Designing an antibody Fv against a Micromonospora DUF397 protein

The target is a DUF397 domain-containing protein from Micromonospora: MTSYPTTPCGSCKQPVIWTVTDKSKRMPVDAQPTADGTVALTVDGSQVRSRVVEAKFRFGRKDLHKAHFSSCPQAKTWRRR

The starting antibody Fv, numbered sequentially along each of its heavy and light chains, is: VH: QVQLQESGPGLVKPSETLSLTCTVSGFSLTNDDLHWVRQAPGKGLEWLGVILSNGVTDYNTPFTSRLTISVDTSKNQFSLKLSSVTAADTAVYYCARESVEEDDHWGQGTLVTVSS VL: EIVLTQSPDFQSVTPKEKVTITCRASQSVYSFLHWYQQKPDQSPKLLIKHASILESGIPSRFSGSGSGTDFTLTINSLEAEDAATYYCQQLRGFTSTFGQGTKLEIK

This is the structural model for those sequences.
């Protein structure tokens, strides 16, 4: 199941998927998986859940998403992790 | 521990611009989203808009022409400007932090009265 | 815009009773629905996040259920300190809305 509900970013209009982290926080990810993605998604009932995958476990993954905070055209690059 | 404090003039004249500041104190290196919410006396909560930690904004539809939310990272301050105010804009204004890693926080609120 | 309609607007309740408050969304918000408690002259306090997850430090007599368009906040055995106004909030995307509120008073 790879079709997730999406919402356009109000600023850049890119489609994002709003997810729930393992700390029960909202995190927007780009809808399109990318080669440099870091976030794995799963469906858990009515939620799309997200988890950041450590770099050593990303090899060969094509299903990882990029956090929208880092991909938005207006984004500042300075961030904690 | 993170604290949020709203500040600004308590009285604004009709047709002028309401300006508020939300100062974040305490040490934080995490990405946060800051929301502005208001509450007219005796009424419910009204969401105004959000600024993401990367500077991206989004606003409640009725306010898109009057509202500007911004951040000054050198001062750890978020700002709200609401232009062309009327008595209907009289409310307690809150800033609230949504964090991807830490607990959410609300400021204590600041009352702004629009009166001639 | 996604409109949230709470029911009832007001309820006078006896301590120890079970109280149920509903929130209906005009379109699906999936599980992106929070519940807040607000007492006079205070900031809103988060009770339930993502429809059913109890916030840390909130008494277990509070619970939430639902998904999509129909949501319920339950107070299983009302305490006197639970007299407050309760709001639902949807955060399906970048923008948000609140319900109109439900005021609970103690008889």
């Amino acid at each position: 199941m790879t079709s997730y509900p999406t919402t356009p970013c109000g600023s850049c209009k890119q489609p994002v998927i709003w997810t729930v982290t393992d700390k029960s926080k909202r995190m927007p990810v780009d809808a399109q998986p990318t080669a440099d993605g870091t976030v794995a998604l799963t469906v858990d009932g009515s939620q799309v859940r997200s988890r950041v995958v450590e770099a050593k476990f990303r090899f060969g993954r094509k299903d990882l998403h990029k956090a929208h905070f880092s991909s938005c055209p207006q984004a500042k690059t300075w961030r904690r992790r | 521990q993170v604290q949020l404090q709203e500040s600004g003039p308590g009285l604004v004249k009709p047709s002028e611009t309401l300006s508020l500041t939300c100062t974040v104190s305490g040490f934080s290196l995490t990405n946060d989203d800051l929301h502005w919410v208001r509450q007219a006396p005796g009424k419910g909560l009204e969401w105004l808009g959000v600024i993401l930690s990367n500077g991206v904004t989004d606003y409640n539809t009725p306010f898109t022409s009057r509202l500007t939310i911004s951040v000054d990272t050198s001062k750890n301050q978020f700002s709200l400007k609401l232009s062309s105010v009327t008595a209907a804009d009289t409310a307690v204004y809150y800033c609230a932090r949504e964090s991807v890693e830490e607990d959410d926080h609300w400021g204590q609120g600041t009352l702004v009265t629009v009166s001639s | 815009e996604i409109v949230l309609t709470q029911s009832p607007d007001f309820q006078s309740v006896t301590p120890k009773e079970k109280v149920t408050i509903t929130c209906r969304a005009s379109q699906s918000v999936y599980s992106f629905l929070h519940w807040y408690q607000q007492k006079p002259d205070q900031s809103p306090k988060l009770l339930i996040k993502h429809a059913s997850i109890l916030e840390s430090g909130i008494p277990s007599r509070f619970s939430g259920s639902g998904s999509g368009t129909d949501f319920t906040l339950t107070i299983n055995s009302l305490e006197a300190e639970d007299a407050a106004t309760y709001y639902c909030q949807q955060l399906r995307g970048f923008t948000s809305t609140f319900g109109q509120g439900t005021k609970l008073e103690i008889k």

Every structure and binding effect described here is a computer prediction, not a laboratory measurement.

1. The first round swaps heavy Asn31Thr, Asn54Trp and Asp58Glu, a change predicted to help binding. The starting design has no reliable placement on the target, whereas this one settles into position. In CDR-H2, heavy Trp54 lies against target Pro28, His68, Phe69 and Ala75, and its backbone hydrogen-bonds to that of target Lys76. Heavy Thr31 only grazes target Lys25 and Arg80, as heavy Glu58 does target Gly10 and Ser11. The broad indole ring plausibly offers a foothold, but the credit cannot be divided among swaps made together. This design becomes the parent sequence, on which further swaps are made.

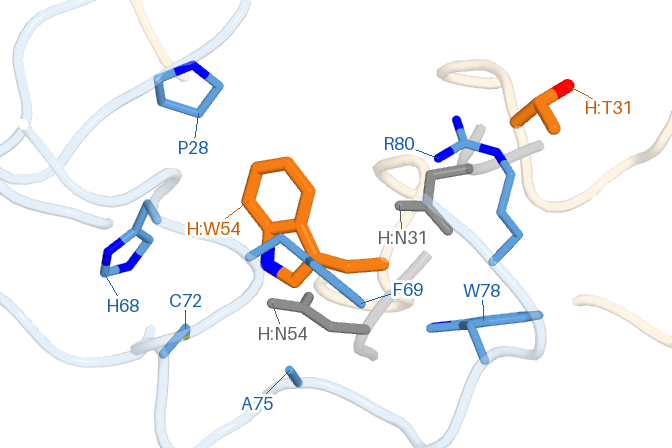
Heavy Asn54Trp and Asn31Thr, with old side chains in gray, new ones in orange, and target residues including Pro28, His68, Phe69 and Arg80 in blue. These views use one predicted model apiece and draw its polar contacts as dashes; some don't hold up in repeat predictions, and the text doesn't count them.

2. What light His50Trp does to predicted binding is leave it about as is. The CDR-L2 histidine rests on target Val20, Ser24 and Arg26 and hydrogen-bonds to the Ser24 backbone. Tryptophan, which also has a ring NH, does the same and reaches target Lys25. Elsewhere, the salt bridge to that lysine passes from heavy Asp33 to heavy Asp104, and light Ser31 gains a hydrogen bond to target Ser46, while heavy Val100 and light Phe32 lose some packing. Gains and losses appear to cancel, and the parent sequence stays.

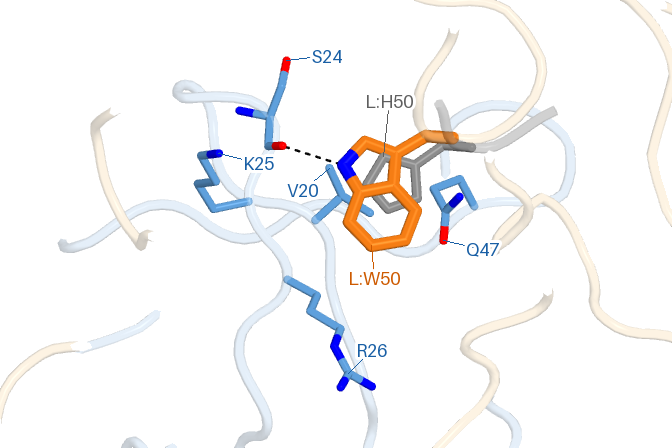
Light His50Trp beside target Val20, Ser24, Lys25 and Arg26.

3. Light Phe32Tyr, Gly93Asn and Phe94Tyr are predicted to make a far looser binder than the parent sequence. Beforehand, light Phe32 covers target Trp18, Thr19, Val20 and Arg26, and light Phe94 sits among target Thr7, Pro8, Cys9, Val16 and Trp18. The backbone of light Gly93 hydrogen-bonds to target Arg26. Burying new hydroxyls against largely nonpolar surfaces may be costly, though the variant cannot be placed well enough to check. The swaps are dropped.

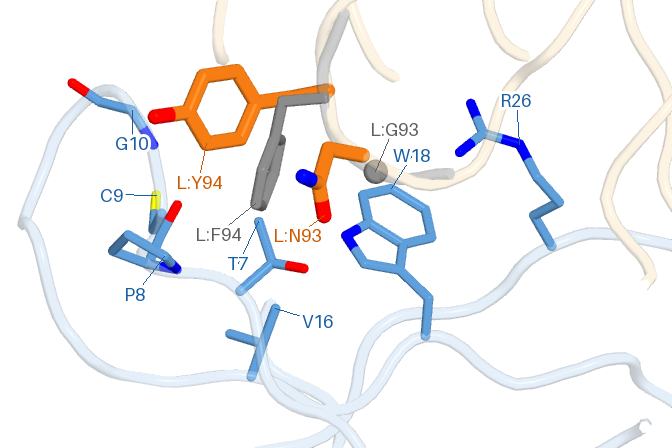
Light Phe94Tyr and Gly93Asn, overlaid on the parent's pose near target Pro8, Val16, Trp18 and Arg26.

4. Checked in silico, heavy Thr30Gly with light Leu91Asn and Gly93Pro looks like a downgrade. In the parent sequence, heavy Thr30 touches target Trp78. Light Leu91 and Gly93 hold target Arg26 through backbone hydrogen bonds, with the leucine also lying along it. The variant's position is uncertain and it is set aside. Proline could distort CDR-L3, and the other swaps remove nonpolar surface, so any of them might contribute.

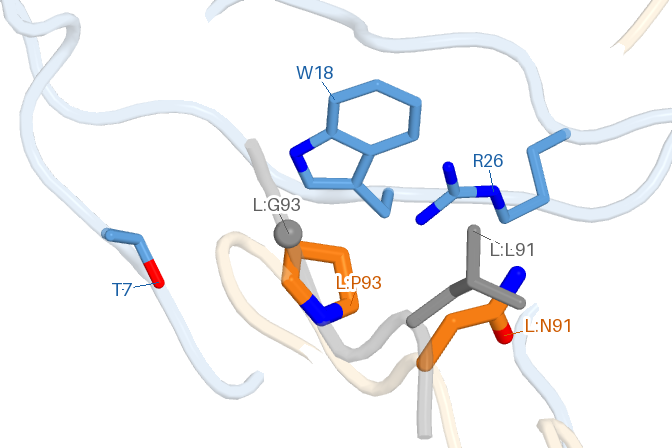
Light Gly93Pro and Leu91Asn with target Thr7, Trp18 and Arg26.

5. The heavy Trp54Met and light Phe94Met change hurts predicted binding. It takes one aromatic ring away from target His68 and Phe69 and another from target Val16 and Trp18, and no dependable binding arrangement emerges. Methionine is hydrophobic but flexible, which suggests that greasiness alone is insufficient in at least one of these places. Neither swap is kept.

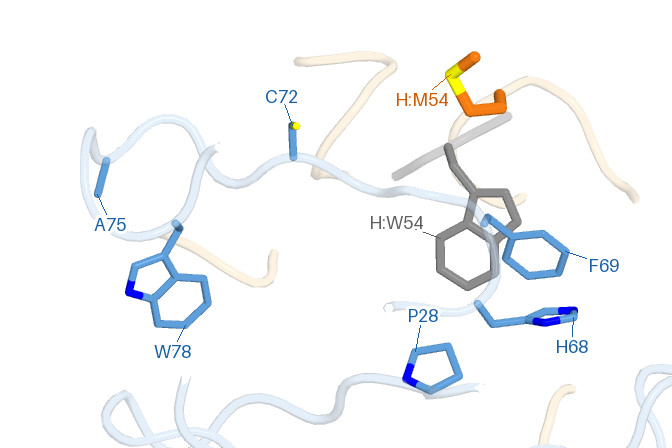
Heavy Trp54Met near target Pro28, His68, Phe69 and Ala75.

6. What heavy Ser53Ile, light Phe32Leu and light Phe94Tyr do to modelled binding is weaken it greatly. Isoleucine cannot make the hydrogen bond that heavy Ser53 forms with target Arg81, and both light-chain phenylalanines flanking target Trp18 are altered at the same time. With no trustworthy structure for the variant, these possible costs cannot be separated. The parent sequence stands.

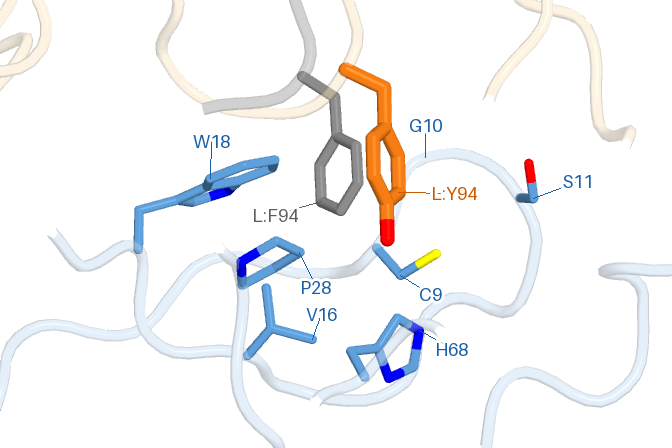
Light Phe94Tyr with target residues including Cys9, Val16 and Trp18.

7. Heavy Trp54Ile, heavy Glu98Tyr and light Lys49Tyr are expected to give a much looser binder than the parent sequence. Heavy Glu98 in CDR-H3 forms a salt bridge with target Arg26, which neutral tyrosine cannot reproduce. The indole against target Phe69 also goes, while light Lys49, a framework residue, has only a glancing contact with target Ser24 to lose. The lost charge pair is a reasonable suspect, but the new contacts are unresolved. The swaps are discarded.

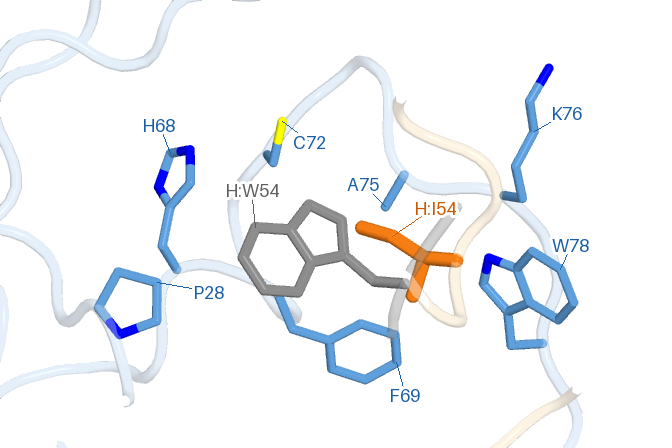
Heavy Trp54Ile, overlaid on the parent's pose beside target His68, Phe69, Ala75 and Lys76.

8. In silico, heavy Trp54Asn with light Phe32Met and Phe94Leu looks like a severe downgrade. The heavy chain gives up its ring against target His68 and Phe69 just as the light chain gives up its rings around target Trp18, and the antibody no longer finds a clear seat. Thinning both patches at once may leave too little to orient it. Nothing carries forward from this round.

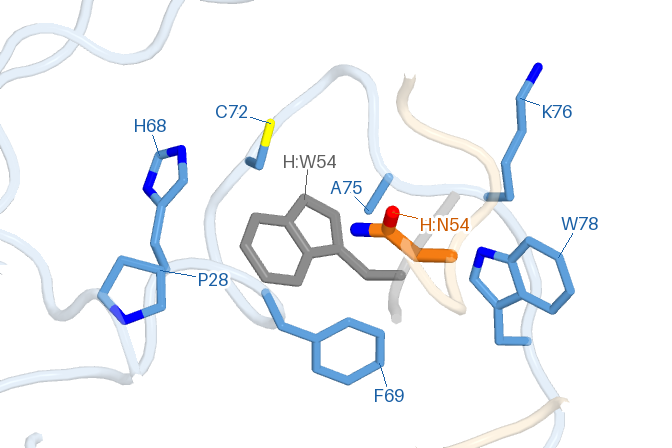
Heavy Trp54Asn, overlaid on the parent's pose beside target Pro28, His68, Phe69 and Lys76.

9. The light Tyr30Phe and Arg92Ile change is roughly neutral for predicted binding. Either ring at light 30 rests on target Pro5, so the hydroxyl seems dispensable. Light 92 stays peripheral: arginine brushes target Trp18, and isoleucine brushes target Thr7 and Arg26 as well. Target Lys25 trades heavy Asp33 and Val100 for heavy Asp104 and the backbone of heavy Glu102, apparently an even exchange. The parent sequence is retained.

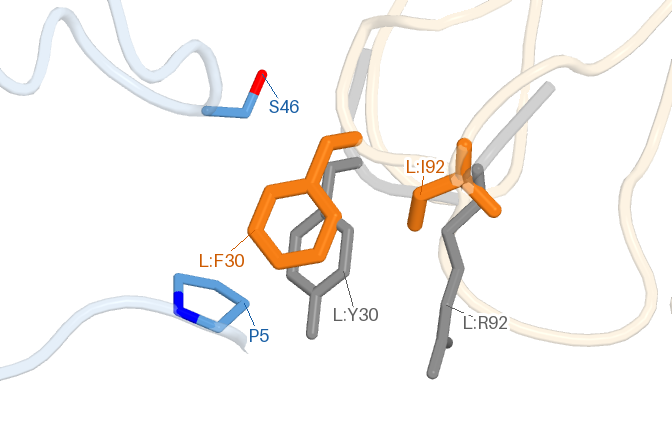
Light Tyr30Phe and Arg92Ile with target Pro5 and Ser46.

10. What heavy Thr31Asn, heavy Trp54Asn and light Phe32Tyr do to computed binding is weaken it sharply. The heavy swaps restore starting residues, removing the threonine near target Lys25 and the indole on target Phe69. The light swap adds a hydroxyl to the ring facing target Trp18 and Val20. Like the starting design it now closely resembles, this variant lacks a convincing placement, and it is not kept.

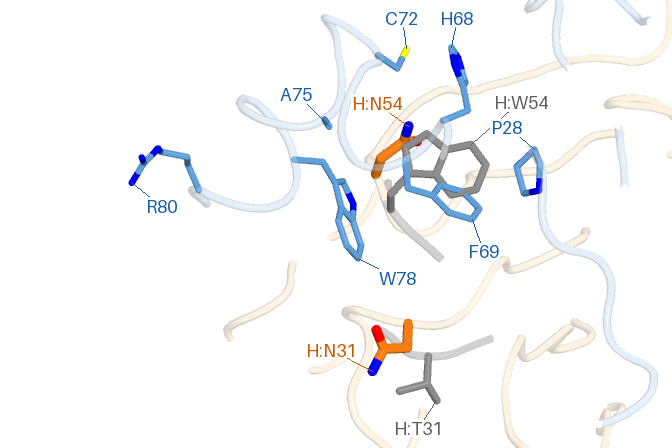
Heavy Trp54Asn and Thr31Asn near target His68, Phe69, Trp78 and Arg80.

11. Heavy Ser53Ala is predicted to make the antibody a looser binder than the parent sequence. This swap removes only the hydroxyl that hydrogen-bonds to target Arg81, yet the antibody's position becomes uncertain. Because it is made alone, the loss belongs to this position, and the natural inference is that a hydroxyl here helps seat CDR-H2. Serine stays.

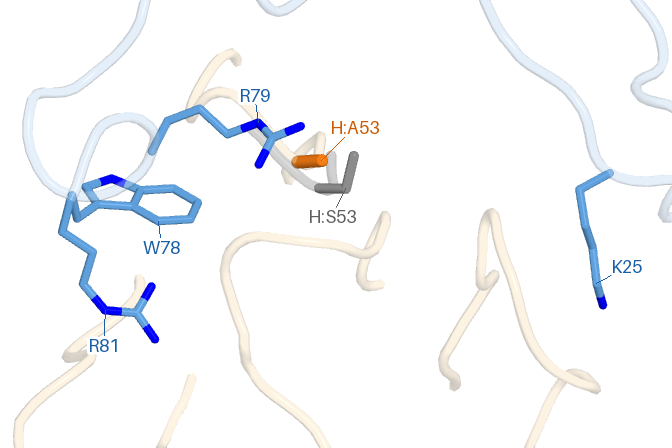
Heavy Ser53Ala with target Lys25, Trp78, Arg79 and Arg81.

12. Checked computationally, heavy Ser99Tyr with light Gly93Ile and Phe94Ile looks like a large downgrade. Bulky residues replace the small heavy Ser99, which skims target Lys25, and light Gly93, whose backbone binds target Arg26. Light 94 also loses its ring against target Pro8, Val16 and Trp18. Crowding and poorer packing are both possible, but the variant's structure is too uncertain to say. The parent sequence is unchanged.

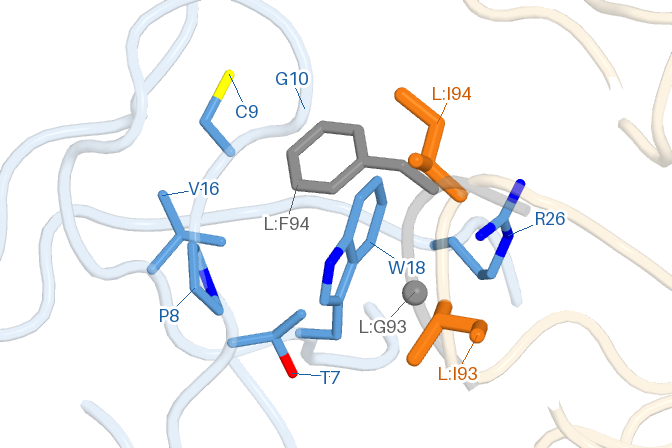
Light Phe94Ile and Gly93Ile among target Pro8, Val16, Trp18 and Arg26.

13. The heavy Asp33Met change helps predicted binding. This CDR-H1 position gives up a salt bridge with target Lys25 and instead nestles against target Trp18 and Phe69. Its neighbors adjust: heavy Val56 gains target Cys9, and heavy Val100 moves from target Lys25 to Met27. Heavy Trp54 picks up target Trp78 while losing target Pro28 and its backbone bond to target Lys76. Methionine's pliable, sulfur-containing side chain suits aromatic faces, and burying it probably repays more than the salt bridge, whose charges must shed water to pair. The gain belongs to this swap alone, and it enters the parent sequence.

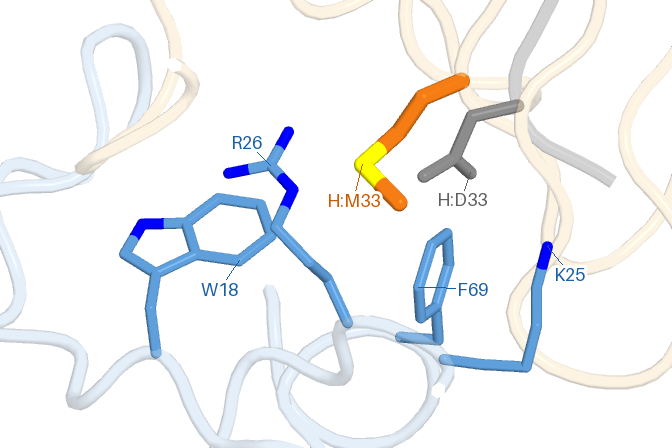
Heavy Asp33Met with target Trp18, Lys25, Arg26 and Phe69.

14. What heavy Ser53Thr and Trp54Asn do to predicted binding is strengthen it. Going in, heavy Trp54 spreads over target His68, Phe69, Cys72, Gln74, Ala75 and Trp78. Asparagine keeps contact with target Phe69 and Ala75, hydrogen-bonds to the backbone of target His68 and Phe69, and restores the backbone pairing with target Lys76. Heavy Val56 also reaches target Cys72. Heavy 53 keeps a hydroxyl and exchanges a faint touch on target Trp78 for faint touches on target Phe69 and Arg79. Asparagine at heavy 54 also appears in the starting design and in the losses of rounds 8 and 10, so context evidently matters. Perhaps its hydrogen bonds pay off once heavy Met33 and the light-chain phenylalanines hold the antibody in place, although threonine's share is unknown. Both swaps join the parent sequence.

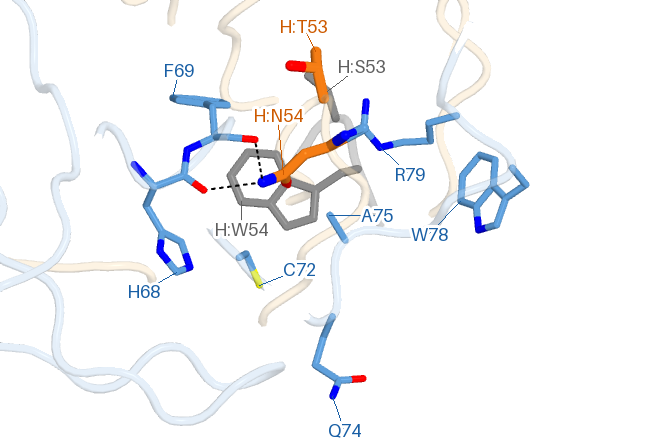
Heavy Trp54Asn and Ser53Thr beside target His68, Phe69, Ala75, Trp78 and Arg79.

15. Heavy Val56Ile and Glu58Val are expected to make a looser binder than the new parent sequence. Isoleucine at heavy 56 meets target Cys9, Ser11 and Cys72 just as valine does. Heavy Glu58, however, hydrogen-bonds to the backbone of target Gly10, and valine there makes no lasting contact. That missing bond is the more likely cause, though neither swap is tested alone. Both are dropped.

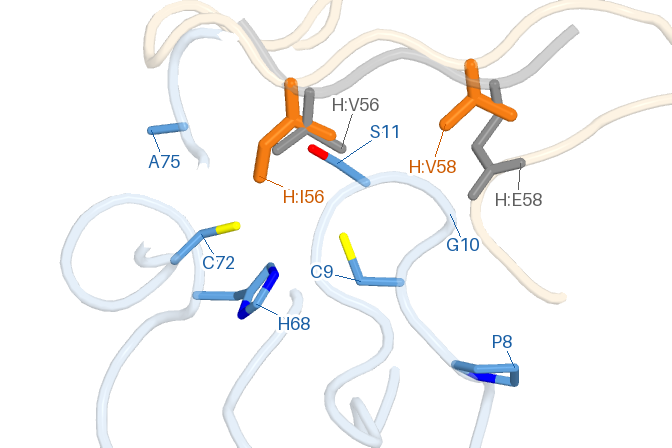
Heavy Val56Ile and Glu58Val near target Cys9, Gly10, Ser11 and Cys72.

16. In silico, heavy Asn54Glu and Gly55Trp with light Gly93Asn look like a downgrade. Glutamate at heavy 54 loses the hydrogen bonds to target His68, Phe69 and Lys76 and finds no stable partner. It is longer than asparagine, charged, and without a side-chain donor, which probably suits this stretch of backbone poorly. Heavy 55 goes from skimming target Lys76 to leaning on target Pro73, and light Asn93 adds target Thr7 while keeping its backbone bond to target Arg26. These additions apparently fail to compensate, and the parent sequence stays.

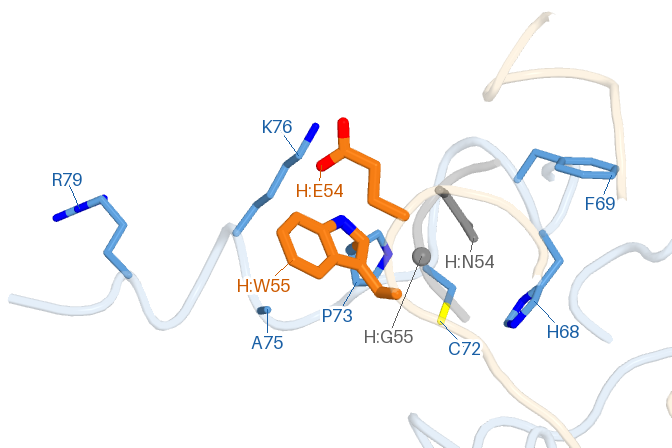
Heavy Asn54Glu and Gly55Trp with target His68, Phe69, Pro73 and Lys76.

17. The change of heavy Glu98Thr, light Leu91Asn and light Arg92Ser badly hurts predicted binding. Threonine at heavy 98 loses the salt bridge to target Arg26 and holds nothing in its place. Light Asn91 preserves leucine's contacts with that arginine, and light 92 remains marginal. Nearby, target Lys25 switches from heavy Asp104 to Asp103, loses its bond to the heavy Ser99 backbone, and ends up near the like-charged light Lys49. Disturbed charge pairing is the most plausible reading, although no swap is isolated. None is kept.

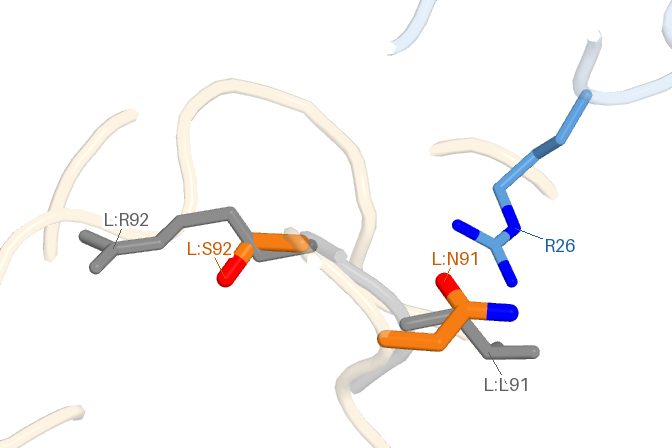
Light Leu91Asn and Arg92Ser beside target Arg26.

18. What heavy Val100Leu and light Gly93Ala do to modelled binding is leave it essentially as is. Leucine covers target Met27 and Phe69 just as valine does. Alanine keeps the backbone bond to target Arg26 and adds contact with target Thr7 and Trp18, while heavy Met33 now also touches that arginine. The contacts do not explain why the extra packing brings no gain. The parent sequence is retained.

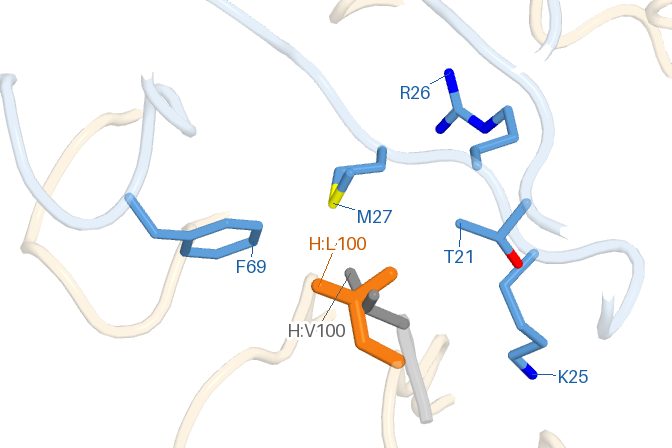
Heavy Val100Leu with target Thr21, Lys25, Arg26, Met27 and Phe69.

The best design overall comes from round 14 and carries heavy Asn31Thr, Asp33Met, Ser53Thr and Asp58Glu, with heavy 54 back at asparagine and the light chain unchanged. It is predicted to bind far better than the start, with moderate confidence in the modelled interface. Its sequence is: VH: QVQLQESGPGLVKPSETLSLTCTVSGFSLTTDMLHWVRQAPGKGLEWLGVILTNGVTEYNTPFTSRLTISVDTSKNQFSLKLSSVTAADTAVYYCARESVEEDDHWGQGTLVTVSS VL: EIVLTQSPDFQSVTPKEKVTITCRASQSVYSFLHWYQQKPDQSPKLLIKHASILESGIPSRFSGSGSGTDFTLTINSLEAEDAATYYCQQLRGFTSTFGQGTKLEIK

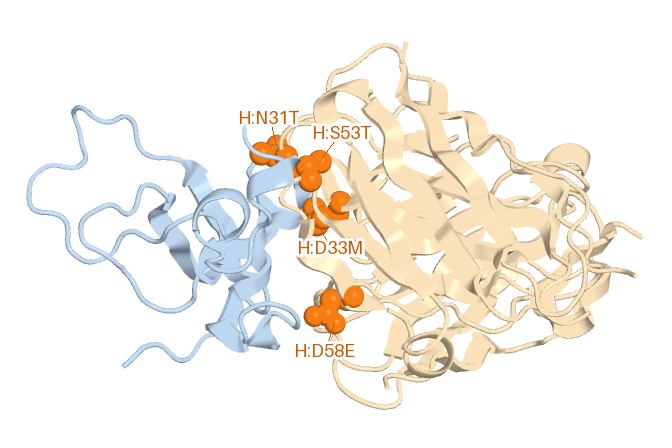
The whole final complex, with the target pale blue, the binder pale orange, and side chains that differ from the start as orange spheres.

The predictions favor a binder that covers target Trp18 and Phe69 with nonpolar side chains. Methionine at heavy 33 has the clearest support, bridging both rings, while heavy Thr31, Leu52 and Val100 also meet target Phe69. Phenylalanines at light 32 and 94 cover the surface around target Trp18. Every variant replacing either fares worse, though always alongside other swaps.

Around that core, the predictions favor well-matched polar partners: acidic heavy Glu98 for target Arg26, acidic heavy Asp104 for target Lys25, and backbone hydrogen bonds from light 91 and 93 to target Arg26. In CDR-H2 they favor a small hydroxyl-bearing residue at heavy 53, glutamate at heavy 58 and, in the final setting, asparagine at heavy 54 to engage the target's backbone.

The swaps tried at light 30, light 50 and heavy 100 appear tolerated but bring no predicted gain. The changes to avoid, on these predictions, are stripping the hydroxyl from heavy 53 and, judging from combined swaps, removing the charge at heavy 58 or 98, placing glutamate at heavy 54, altering the two light-chain phenylalanines, or going larger than alanine at light 93.